# Fitting a minibinder to a Kurthia acetyltransferase

How can one small protein satisfy a surface that mixes charged side chains, greasy patches and polar backbone groups? Hydrophobic groups gain from leaving water, whereas polar groups pay for burial unless they find a partner. That is the problem posed by this site on an acetyltransferase family protein from Kurthia.

The target sequence, possibly one domain of the protein: MRLVQAKKEQITRIMEIIEDGRANLKQLGLPQWQNSYPDLEQMKKDVEQQKSYVLMDGQQIIGTVCLDEDGEPAYDALNGKWSSNDPYIAIHRMAVAKETAAKGIGTQFLQAIEEVVHAKGFKQIRLDTHTENIPMQRVAKKNHYQYVGNVSYGENIPCYAYEKILTH

The starting binder, 72 residues long: DEDIEFTEKEKEFINKMIDEFGEEQIKALSKEKIKELFEEYKDILSKENPTDEDEEKIFDALTDLFLFFMIR

Structure prediction before any mutation:
């Protein structure tokens, strides 16, 4: 599997994968992505800013992610402590297509992300997920992400924040 | 299909799955999907005293099932 920068022509497929993620979060009783965000305009912006990536399995797009080199303003209000103030990439809007049948897909996706982050010269990754999103928390922990505190994107979406310091 | 039944051992593992993932996430799985999972790991389910490593194998498989549909 390879993580490659998204092209403008792929936005429709990216949006299908985002809607798969939205539907799954609703089915599992999680409030993430249930109020328009992330919408088509957000996904267009991610592509236009060269922050949008697709996970490829051969010729098929099986996942999408935003790698944000500009960081995340909500992380300045962390209830907790980041281990450093070094430049970091924030991971946002990560989803896998519903028809994907790959064991260990979460680990493979994070490993592909880390290769791109390393190639860009960044040594720190930050991400967050809902406090009840146990599958994502398990994948982060197994890939050596450290819990560092809490962030919120509104009154109803409490999130745990994680960081990983990449080693060369 | 409407009355898929679980053995007492399977019910014990379902409770462990609920403890790890929460009731709402486990209830989102169909009984058929849970039976498929238990058939794949029947050697673990037949043990009198499964190890922590045995349980982690099942929890990793559940993580993969949920991640097809759920990443922030």
């Amino acid at each position: 599997m390879r993580l490659v920068q998204a092209k403008k022509e792929q936005i429709t497929r990216i949006m299908e994968i985002i809607e798969d993620g939205r539907a799954n979060l609703k089915q599992l009783g999680l409030p993430q992505w249930q109020n328009s965000y992330p919408d088509l305009e957000q996904m267009k912006k991610d592509v236009e800013q060269q922050k949008s990536y697709v996970l490829m399995d051969g010729q098929q797009i099986i996942g999408t992610v935003c790698l944000d080199e500009d960081g995340e303003p909500a992380y300045d209000a962390l209830n907790g402590k980041w281990s450093s103030n070094d430049p970091y990439i924030a991971i946002h809007r990560m989803a896998v297509a519903k028809e994907t049948a790959a064991k260990g897909i979460g680990t493979q996706f994070l490993q592909a992300i880390e290769e791109v982050v390393h190639a860009k010269g960044f040594k720190q990754i930050r991400l967050d997920t809902h406090t009840e999103n146990i599958p994502m928390q398990r994948v982060a922990k197994k890939n050596h992400y450290q819990y560092v505190g809490n962030v919120s994107y509104g009154e109803n979406i409490p999130c745990y924040a994680y960081e990983k310091i990449l080693t060369h | 299909d409407e009355d898929i039944e679980f053995t007492e051992k399977e019910k014990e593992f379902i409770n462990k799955m609920i403890d790890e993932f929460g009731e709402e996430q486990i209830k989102a799985l169909s009984k058929e999907k849970i039976k498929e999972l238990f058939e794949e790991y029947k050697d673990i389910l037949s043990k009198e005293n499964p190890t922590d490593e045995d349980e982690e194998k099942i929890f990793d498989a559940l993580t993969d099932l949920f991640l097809f549909f759920m990443i922030r």

All structures and outcomes here are model predictions, not laboratory measurements. Each mutant is made from the running best and compared with it.

## Phenylalanine 69 to methionine

Q: What happens when phenylalanine 69, in the binder's tail loop, becomes methionine?

A: Computed binding is essentially unchanged, and the starting design stays the running best. The ring rests against target Asn24, whereas methionine meets target Met94. One contact seems to replace another of similar worth.

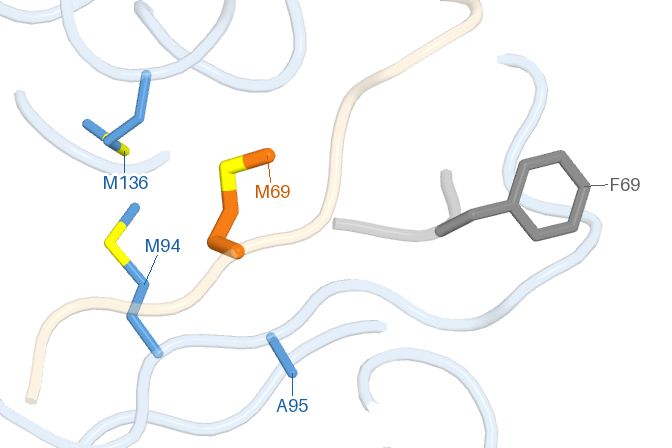
Phenylalanine 69 to methionine near target Met94, Ala95 and Met136, with the old binder laid onto the new pose; close-ups show old side chains gray, new ones orange and target residues blue. In every panel, a dashed line is a polar contact in that particular model; some don't hold up in repeat predictions, and the text doesn't count them.

## Threonine 63 to glutamine

Q: How does the binder's fourth helix take threonine 63 to glutamine?

A: The mutant is predicted to bind worse. Glutamine keeps the contact with target Pro135 and the hydrogen bond to Arg138, and also reaches Val139. But binder Phe66 loses its backbone hydrogen bond to target Asn24, and binder Asp64 and Leu67 lose contacts, so the longer side chain may displace its neighbours.

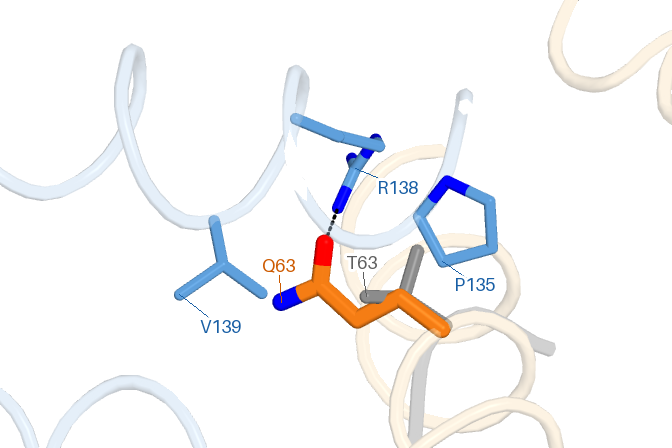
Threonine 63 to glutamine, with target Pro135, Arg138 and Val139.

## Phenylalanine 68 to alanine

Q: What follows from changing phenylalanine 68 to alanine in the tail?

A: Computed binding goes up, giving a new running best. The ring only grazes the target around Val96 and Lys98. Alanine sits against target Pro135 and hydrogen-bonds through its backbone to Asn133, while binder Phe69 gains target Ile105. Shedding bulk apparently lets the tail reseat itself.

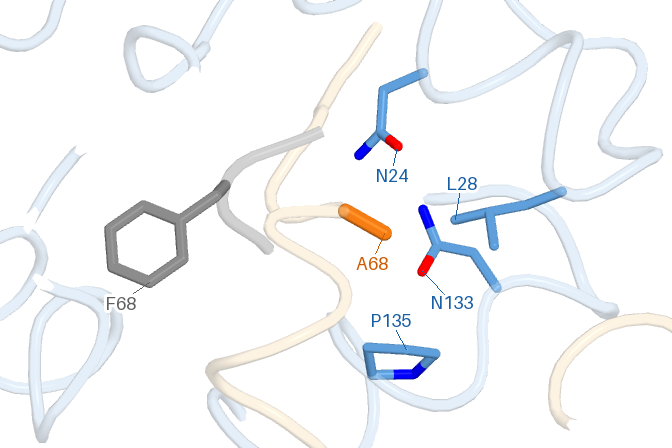
Phenylalanine 68 to alanine near target Asn133 and Pro135, with the old binder laid onto the new pose.

## Glutamate 20 to phenylalanine

Q: And glutamate 20 to phenylalanine, in the binder's first helix?

A: The calculation strongly disfavors it and cannot place the binder reliably. Glutamate forms a salt bridge with target Arg138. A neutral ring cannot supply that charge pairing, which plausibly explains the loss.

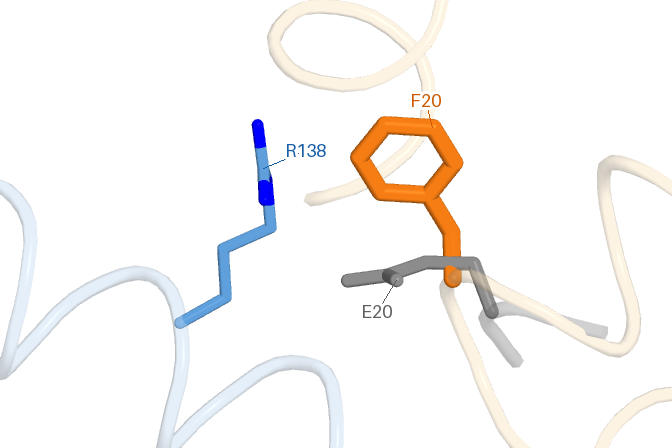
Glutamate 20 to phenylalanine, with target Arg138.

## Methionine 70 to asparagine

Q: Back in the tail, what does methionine 70 to asparagine do?

A: This mutant is predicted to bind better and becomes the running best. Asparagine gives up target Gly21 and Ala95 but retains Leu25, Trp33 and the backbone hydrogen bonds to Gln32 and Thr129. Binder Arg72 loses both a salt bridge with target Glu72 and an unfavorable approach to target Arg93. A compact polar residue may suit this spot, though the contacts do not settle why.

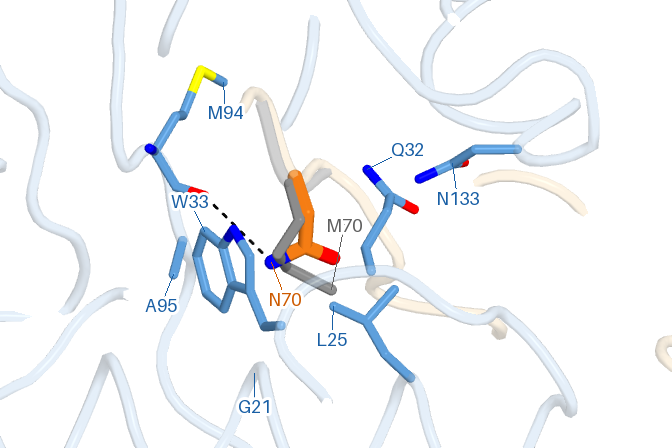
Methionine 70 to asparagine, with target Gly21, Leu25, Gln32, Trp33 and Ala95.

## Glutamine 25 to glutamate

Q: How much does glutamine 25 to glutamate, in the binder's second helix, matter?

A: Computed binding falls sharply. Both side chains merely brush target Leu28 and Leu30, but the new carboxylate also lies near target Glu132, suggesting repulsion. Farther away, binder Glu56 loses its salt bridge with target Lys142, and binder Ile71 loses its backbone pairing with target Met94.

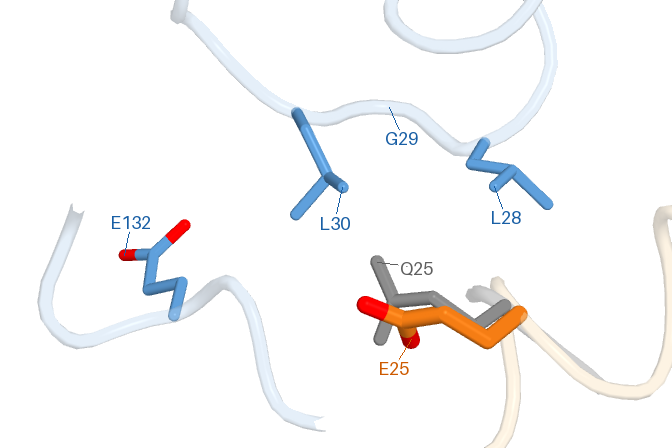
Glutamine 25 to glutamate, with target Leu28, Leu30 and Glu132.

## Phenylalanine 66 to arginine

Q: What about phenylalanine 66 to arginine, at the end of the fourth helix?

A: The mutant is predicted to bind far worse, and its position on the target is uncertain. Phenylalanine lies against target Leu28 and Pro135, with its backbone bonded to Asn24. A charged group is probably a poor match for that nonpolar patch.

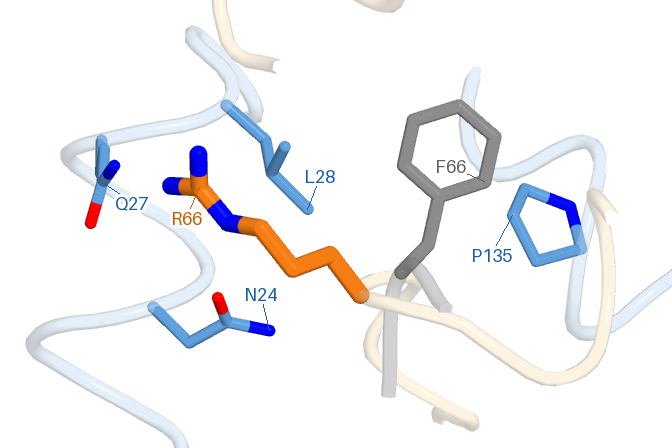
Phenylalanine 66 to arginine near target Asn24, Leu28 and Pro135, with the mutant laid onto the earlier design's pose.

## Phenylalanine 69 to threonine

Q: With the tail now altered, how does phenylalanine 69 to threonine fare?

A: It is disfavored by the calculation. In the running best, the ring occupies a pocket of target Val96, Ile105, Gly106, Pro135, Met136 and Val139. Threonine contacts only target Met94, and binder Ala68 loses its hold on target Asn133 and Pro135. The earlier tolerance of methionine comes from a design whose ring sits outside this pocket.

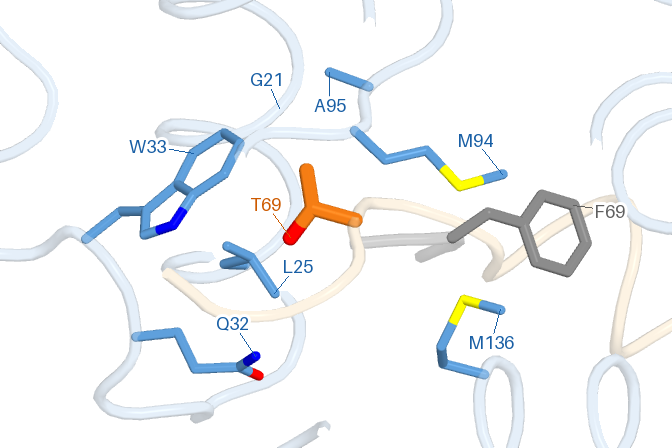
Phenylalanine 69 to threonine, with target Met94, Ala95 and Met136.

## Phenylalanine 66 to leucine and isoleucine 71 to lysine

Q: What if phenylalanine 66 becomes leucine while isoleucine 71, in the tail, becomes lysine?

A: Computed binding goes down. Leucine keeps target Pro135 but loses Leu28 and the bond to Asn24. Lysine finds target Trp33 and His92, yet gives up Ile91, Leu127 and the backbone pairing with Arg93 and Met94. Either mutation could be responsible.

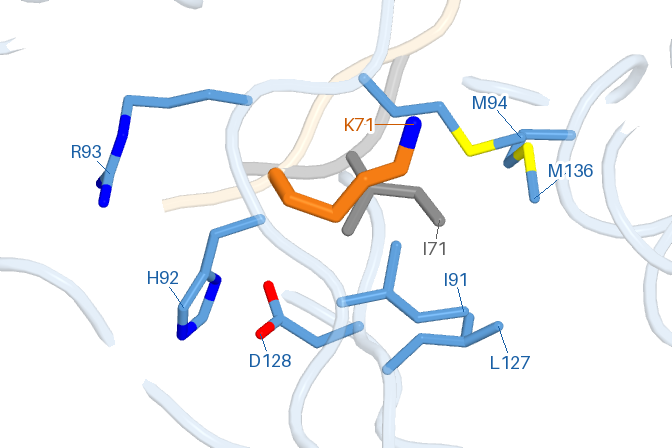
Isoleucine 71 to lysine, with target Ile91, His92, Arg93, Met94 and Leu127.

## Alanine 68 to asparagine and arginine 72 to aspartate

Q: How do alanine 68 to asparagine and, at the binder's tip, arginine 72 to aspartate act together?

A: The pair is predicted to bind worse. Asparagine adds target Leu28 but loses the backbone bond to Asn133. Arginine lies along target Tyr37 and Tyr153 and makes backbone hydrogen bonds to Tyr37 and Arg93, while the shorter aspartate only skims them. The two effects cannot be separated.

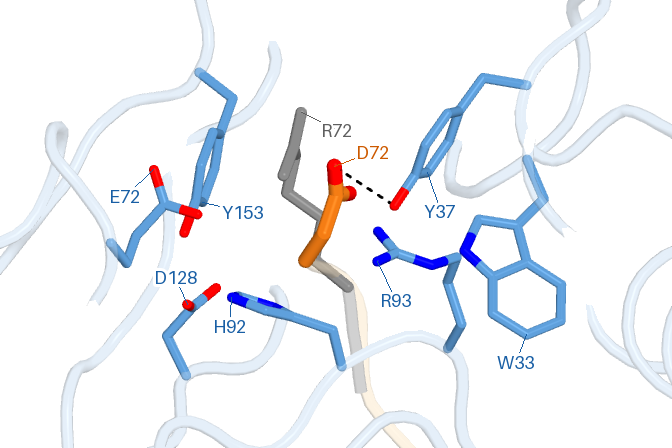
Arginine 72 to aspartate, with target Tyr37, Arg93, Asp128 and Tyr153.

## Phenylalanine 21 to arginine

Q: What comes of phenylalanine 21 to arginine in the first helix?

A: Computed binding drops steeply, and no dependable arrangement of the complex emerges. The ring covers target Ile134, Pro135 and Arg138. Arginine would likely forfeit that hydrophobic fit and put like charges side by side.

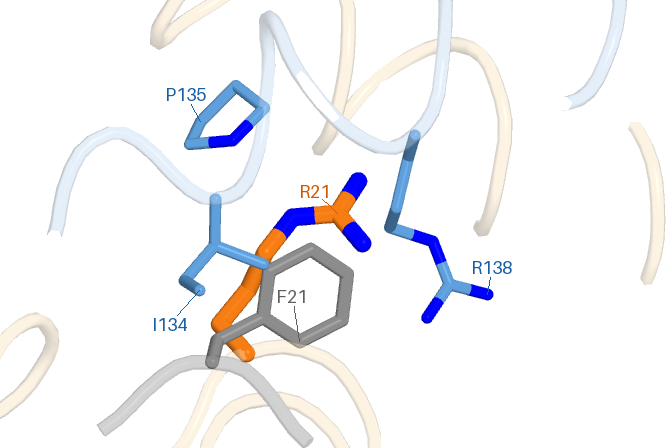
Phenylalanine 21 to arginine, with target Ile134, Pro135 and Arg138.

## Phenylalanine 69 to histidine

Q: What does a different ring do, as in phenylalanine 69 to histidine?

A: The calculation heavily disfavors it. Histidine leaves the pocket around target Val96, Ile105 and Met136, making only glancing contact with Met94 and Ala95. Binder Ala68 again loses its bond to target Asn133. Taken with threonine, this suggests that the pocket needs hydrophobic bulk, and a polar ring cannot provide it.

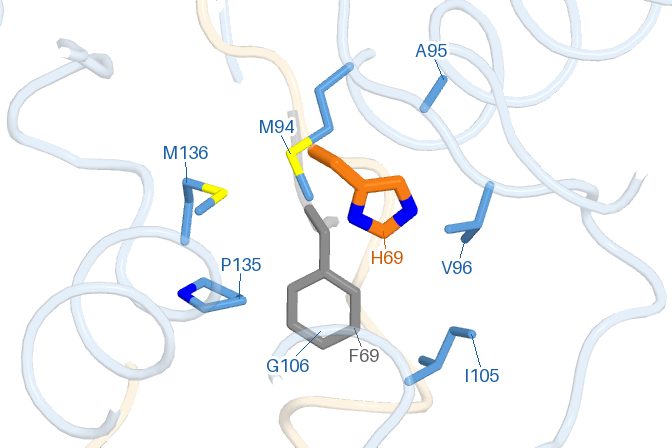
Phenylalanine 69 to histidine, with target Met94, Val96, Ile105 and Met136.

## Leucine 67 to alanine

Q: Where does leucine 67 to alanine, at the start of the tail, lead?

A: The mutant is favored by the calculation and takes over as the running best. Leucine touches target Val96, Lys98 and Thr100 and bonds through its backbone to Asn24. Alanine hardly reaches Asn24 and Val96. These losses do not explain the gain, though a smaller side chain might ease strain in the tail.

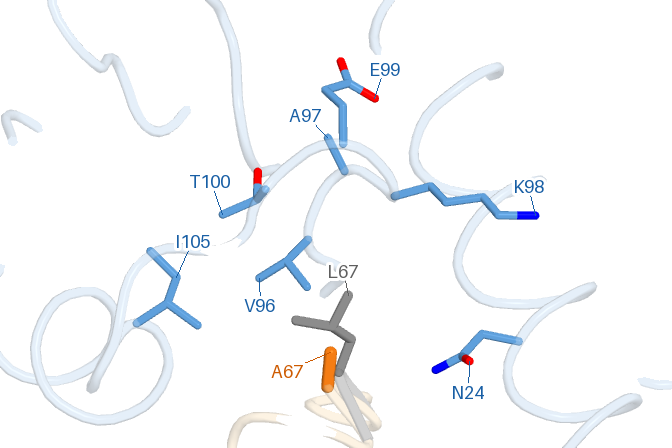
Leucine 67 to alanine, with target Asn24, Val96, Lys98 and Thr100.

## Glutamate 56 to aspartate and isoleucine 71 to threonine

Q: What results from glutamate 56 to aspartate in the fourth helix, together with isoleucine 71 to threonine?

A: Computed binding rises, and both mutations enter the running best. Aspartate preserves the salt bridges with target Arg138 and Lys142. Threonine, branched like isoleucine, still contacts target Ile91, Met94, Leu127 and Met136. It loses the backbone pairing with Met94, but its hydroxyl bonds to the backbone of Ile91, Arg93 and Met94. That chemistry looks useful, although neither mutation is tested alone.

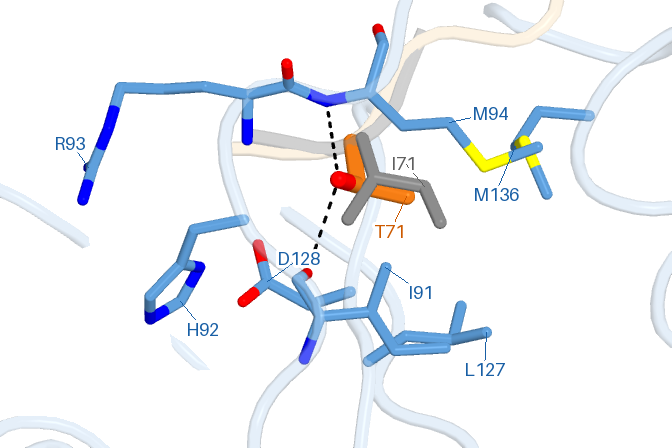
Isoleucine 71 to threonine, with target Ile91, Arg93, Met94, Leu127 and Met136.

## Alanine 28 to methionine and alanine 68 to phenylalanine

Q: Suppose alanine 28, in the second helix, becomes methionine and alanine 68 returns to phenylalanine?

A: This mutant is predicted to bind much worse. Methionine adds target Gln27 to its contact with Leu28. Phenylalanine gains target Asn24 and Leu28 but loses the bond to Asn133, while binder Glu24 and Gln25 lose contacts with target residues 28 to 30. Crowding is plausible, from either mutation or both.

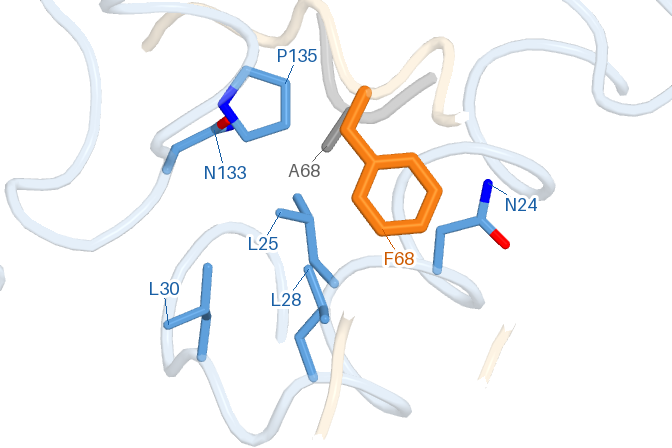
Alanine 68 to phenylalanine, with target Asn24, Leu28, Asn133 and Pro135.

## Phenylalanine 21 to histidine and glutamate 24 to proline

Q: What is the effect of phenylalanine 21 to histidine plus glutamate 24 to proline in the second helix?

A: Computed binding declines. Histidine holds target Ile134 but lets go of Pro135 and Arg138. Proline loses glutamate's contact with target Gly29, and binder Phe59 parts from target Arg138. A more polar ring and a more constrained backbone could each contribute.

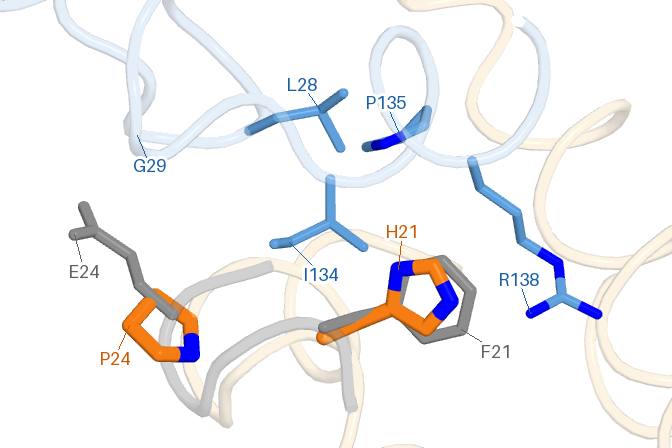
Phenylalanine 21 to histidine and glutamate 24 to proline, with target Leu28, Gly29, Ile134, Pro135 and Arg138.

## Alanine 68 to leucine

Q: How does alanine 68 to leucine do on its own?

A: The calculation disfavors it. Leucine keeps target Asn133 and Pro135 and adds Asn24, Leu25, Leu28 and Leu30. However, binder Gln25 loses target Leu30, and binder Asn70 loses its backbone bond to target Gln32. As the other large residues here suggest, extra bulk seems to disturb the surrounding fit.

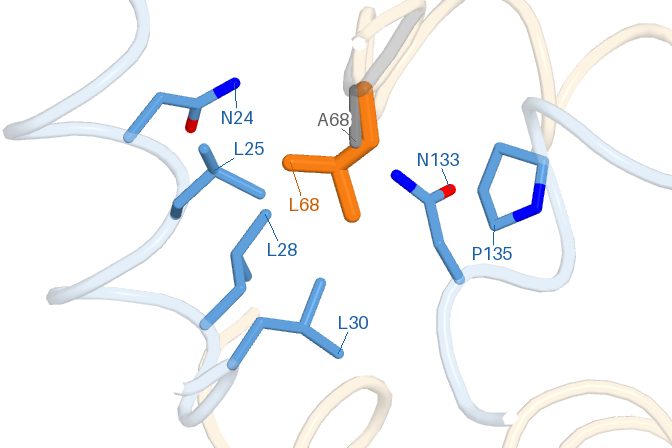
Alanine 68 to leucine, with target Asn24, Leu25, Leu28, Leu30, Asn133 and Pro135.

## Asparagine 70 to lysine

Q: And asparagine 70 to lysine?

A: The mutant is predicted to bind worse. Lysine reaches target Gly21 and Ala95, as methionine does, but lacks the side-chain hydrogen bond that asparagine now makes to the target's Met94 backbone. Binder Thr71 loses its bond there too. A short amide appears to fit better than either long chain.

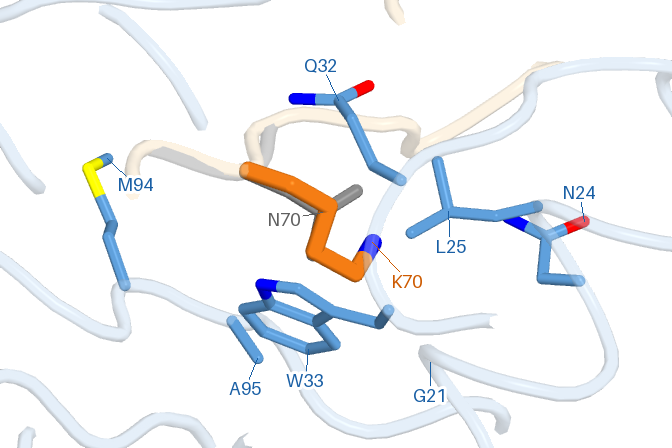
Asparagine 70 to lysine, with target Gly21, Leu25, Trp33, Met94 and Ala95.

## What this target wants from a binder

The best design overall carries glutamate 56 to aspartate, leucine 67 to alanine, phenylalanine 68 to alanine, methionine 70 to asparagine and isoleucine 71 to threonine. It is predicted to bind far better than the start, with a confidently modelled interface.

Its sequence: DEDIEFTEKEKEFINKMIDEFGEEQIKALSKEKIKELFEEYKDILSKENPTDEDEDKIFDALTDLFAAFNTR

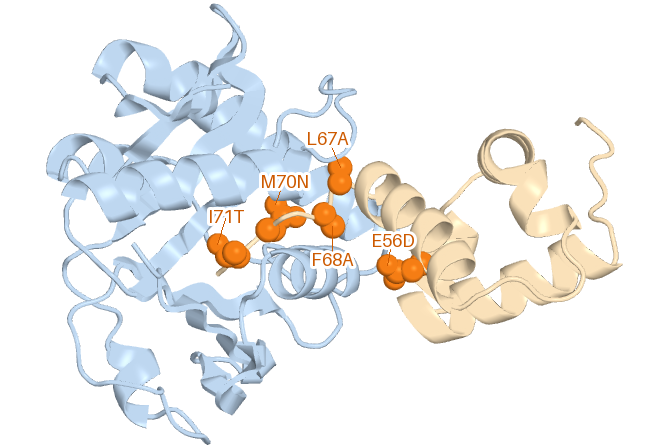
The final complex, with the target pale blue, the binder pale orange and side chains that differ from the start as orange spheres.

On the binder's helices, the predictions favor acidic Glu20, Asp56 and Asp60 facing target Arg138, with the aspartates also pairing with Lys142. They favor binder Phe21 and Phe66 on the nonpolar surface around target Pro135, a compact Thr63 and a neutral Gln25.

In the binder's tail, they favor Phe69 in the hydrophobic pocket, preceded by small alanines at 67 and 68. Short polar Asn70 and Thr71 bond to the target's backbone, and Arg72 lies along its tyrosines, though the evidence at 71 and 72 comes only from paired mutations.

The predictions argue against removing the acid at binder position 20, adding one at 25, or placing arginine at 21 or 66. They also disfavor polar residues at 69 and bulky or long side chains at 63, 68 and 70, even when these touch more of the target.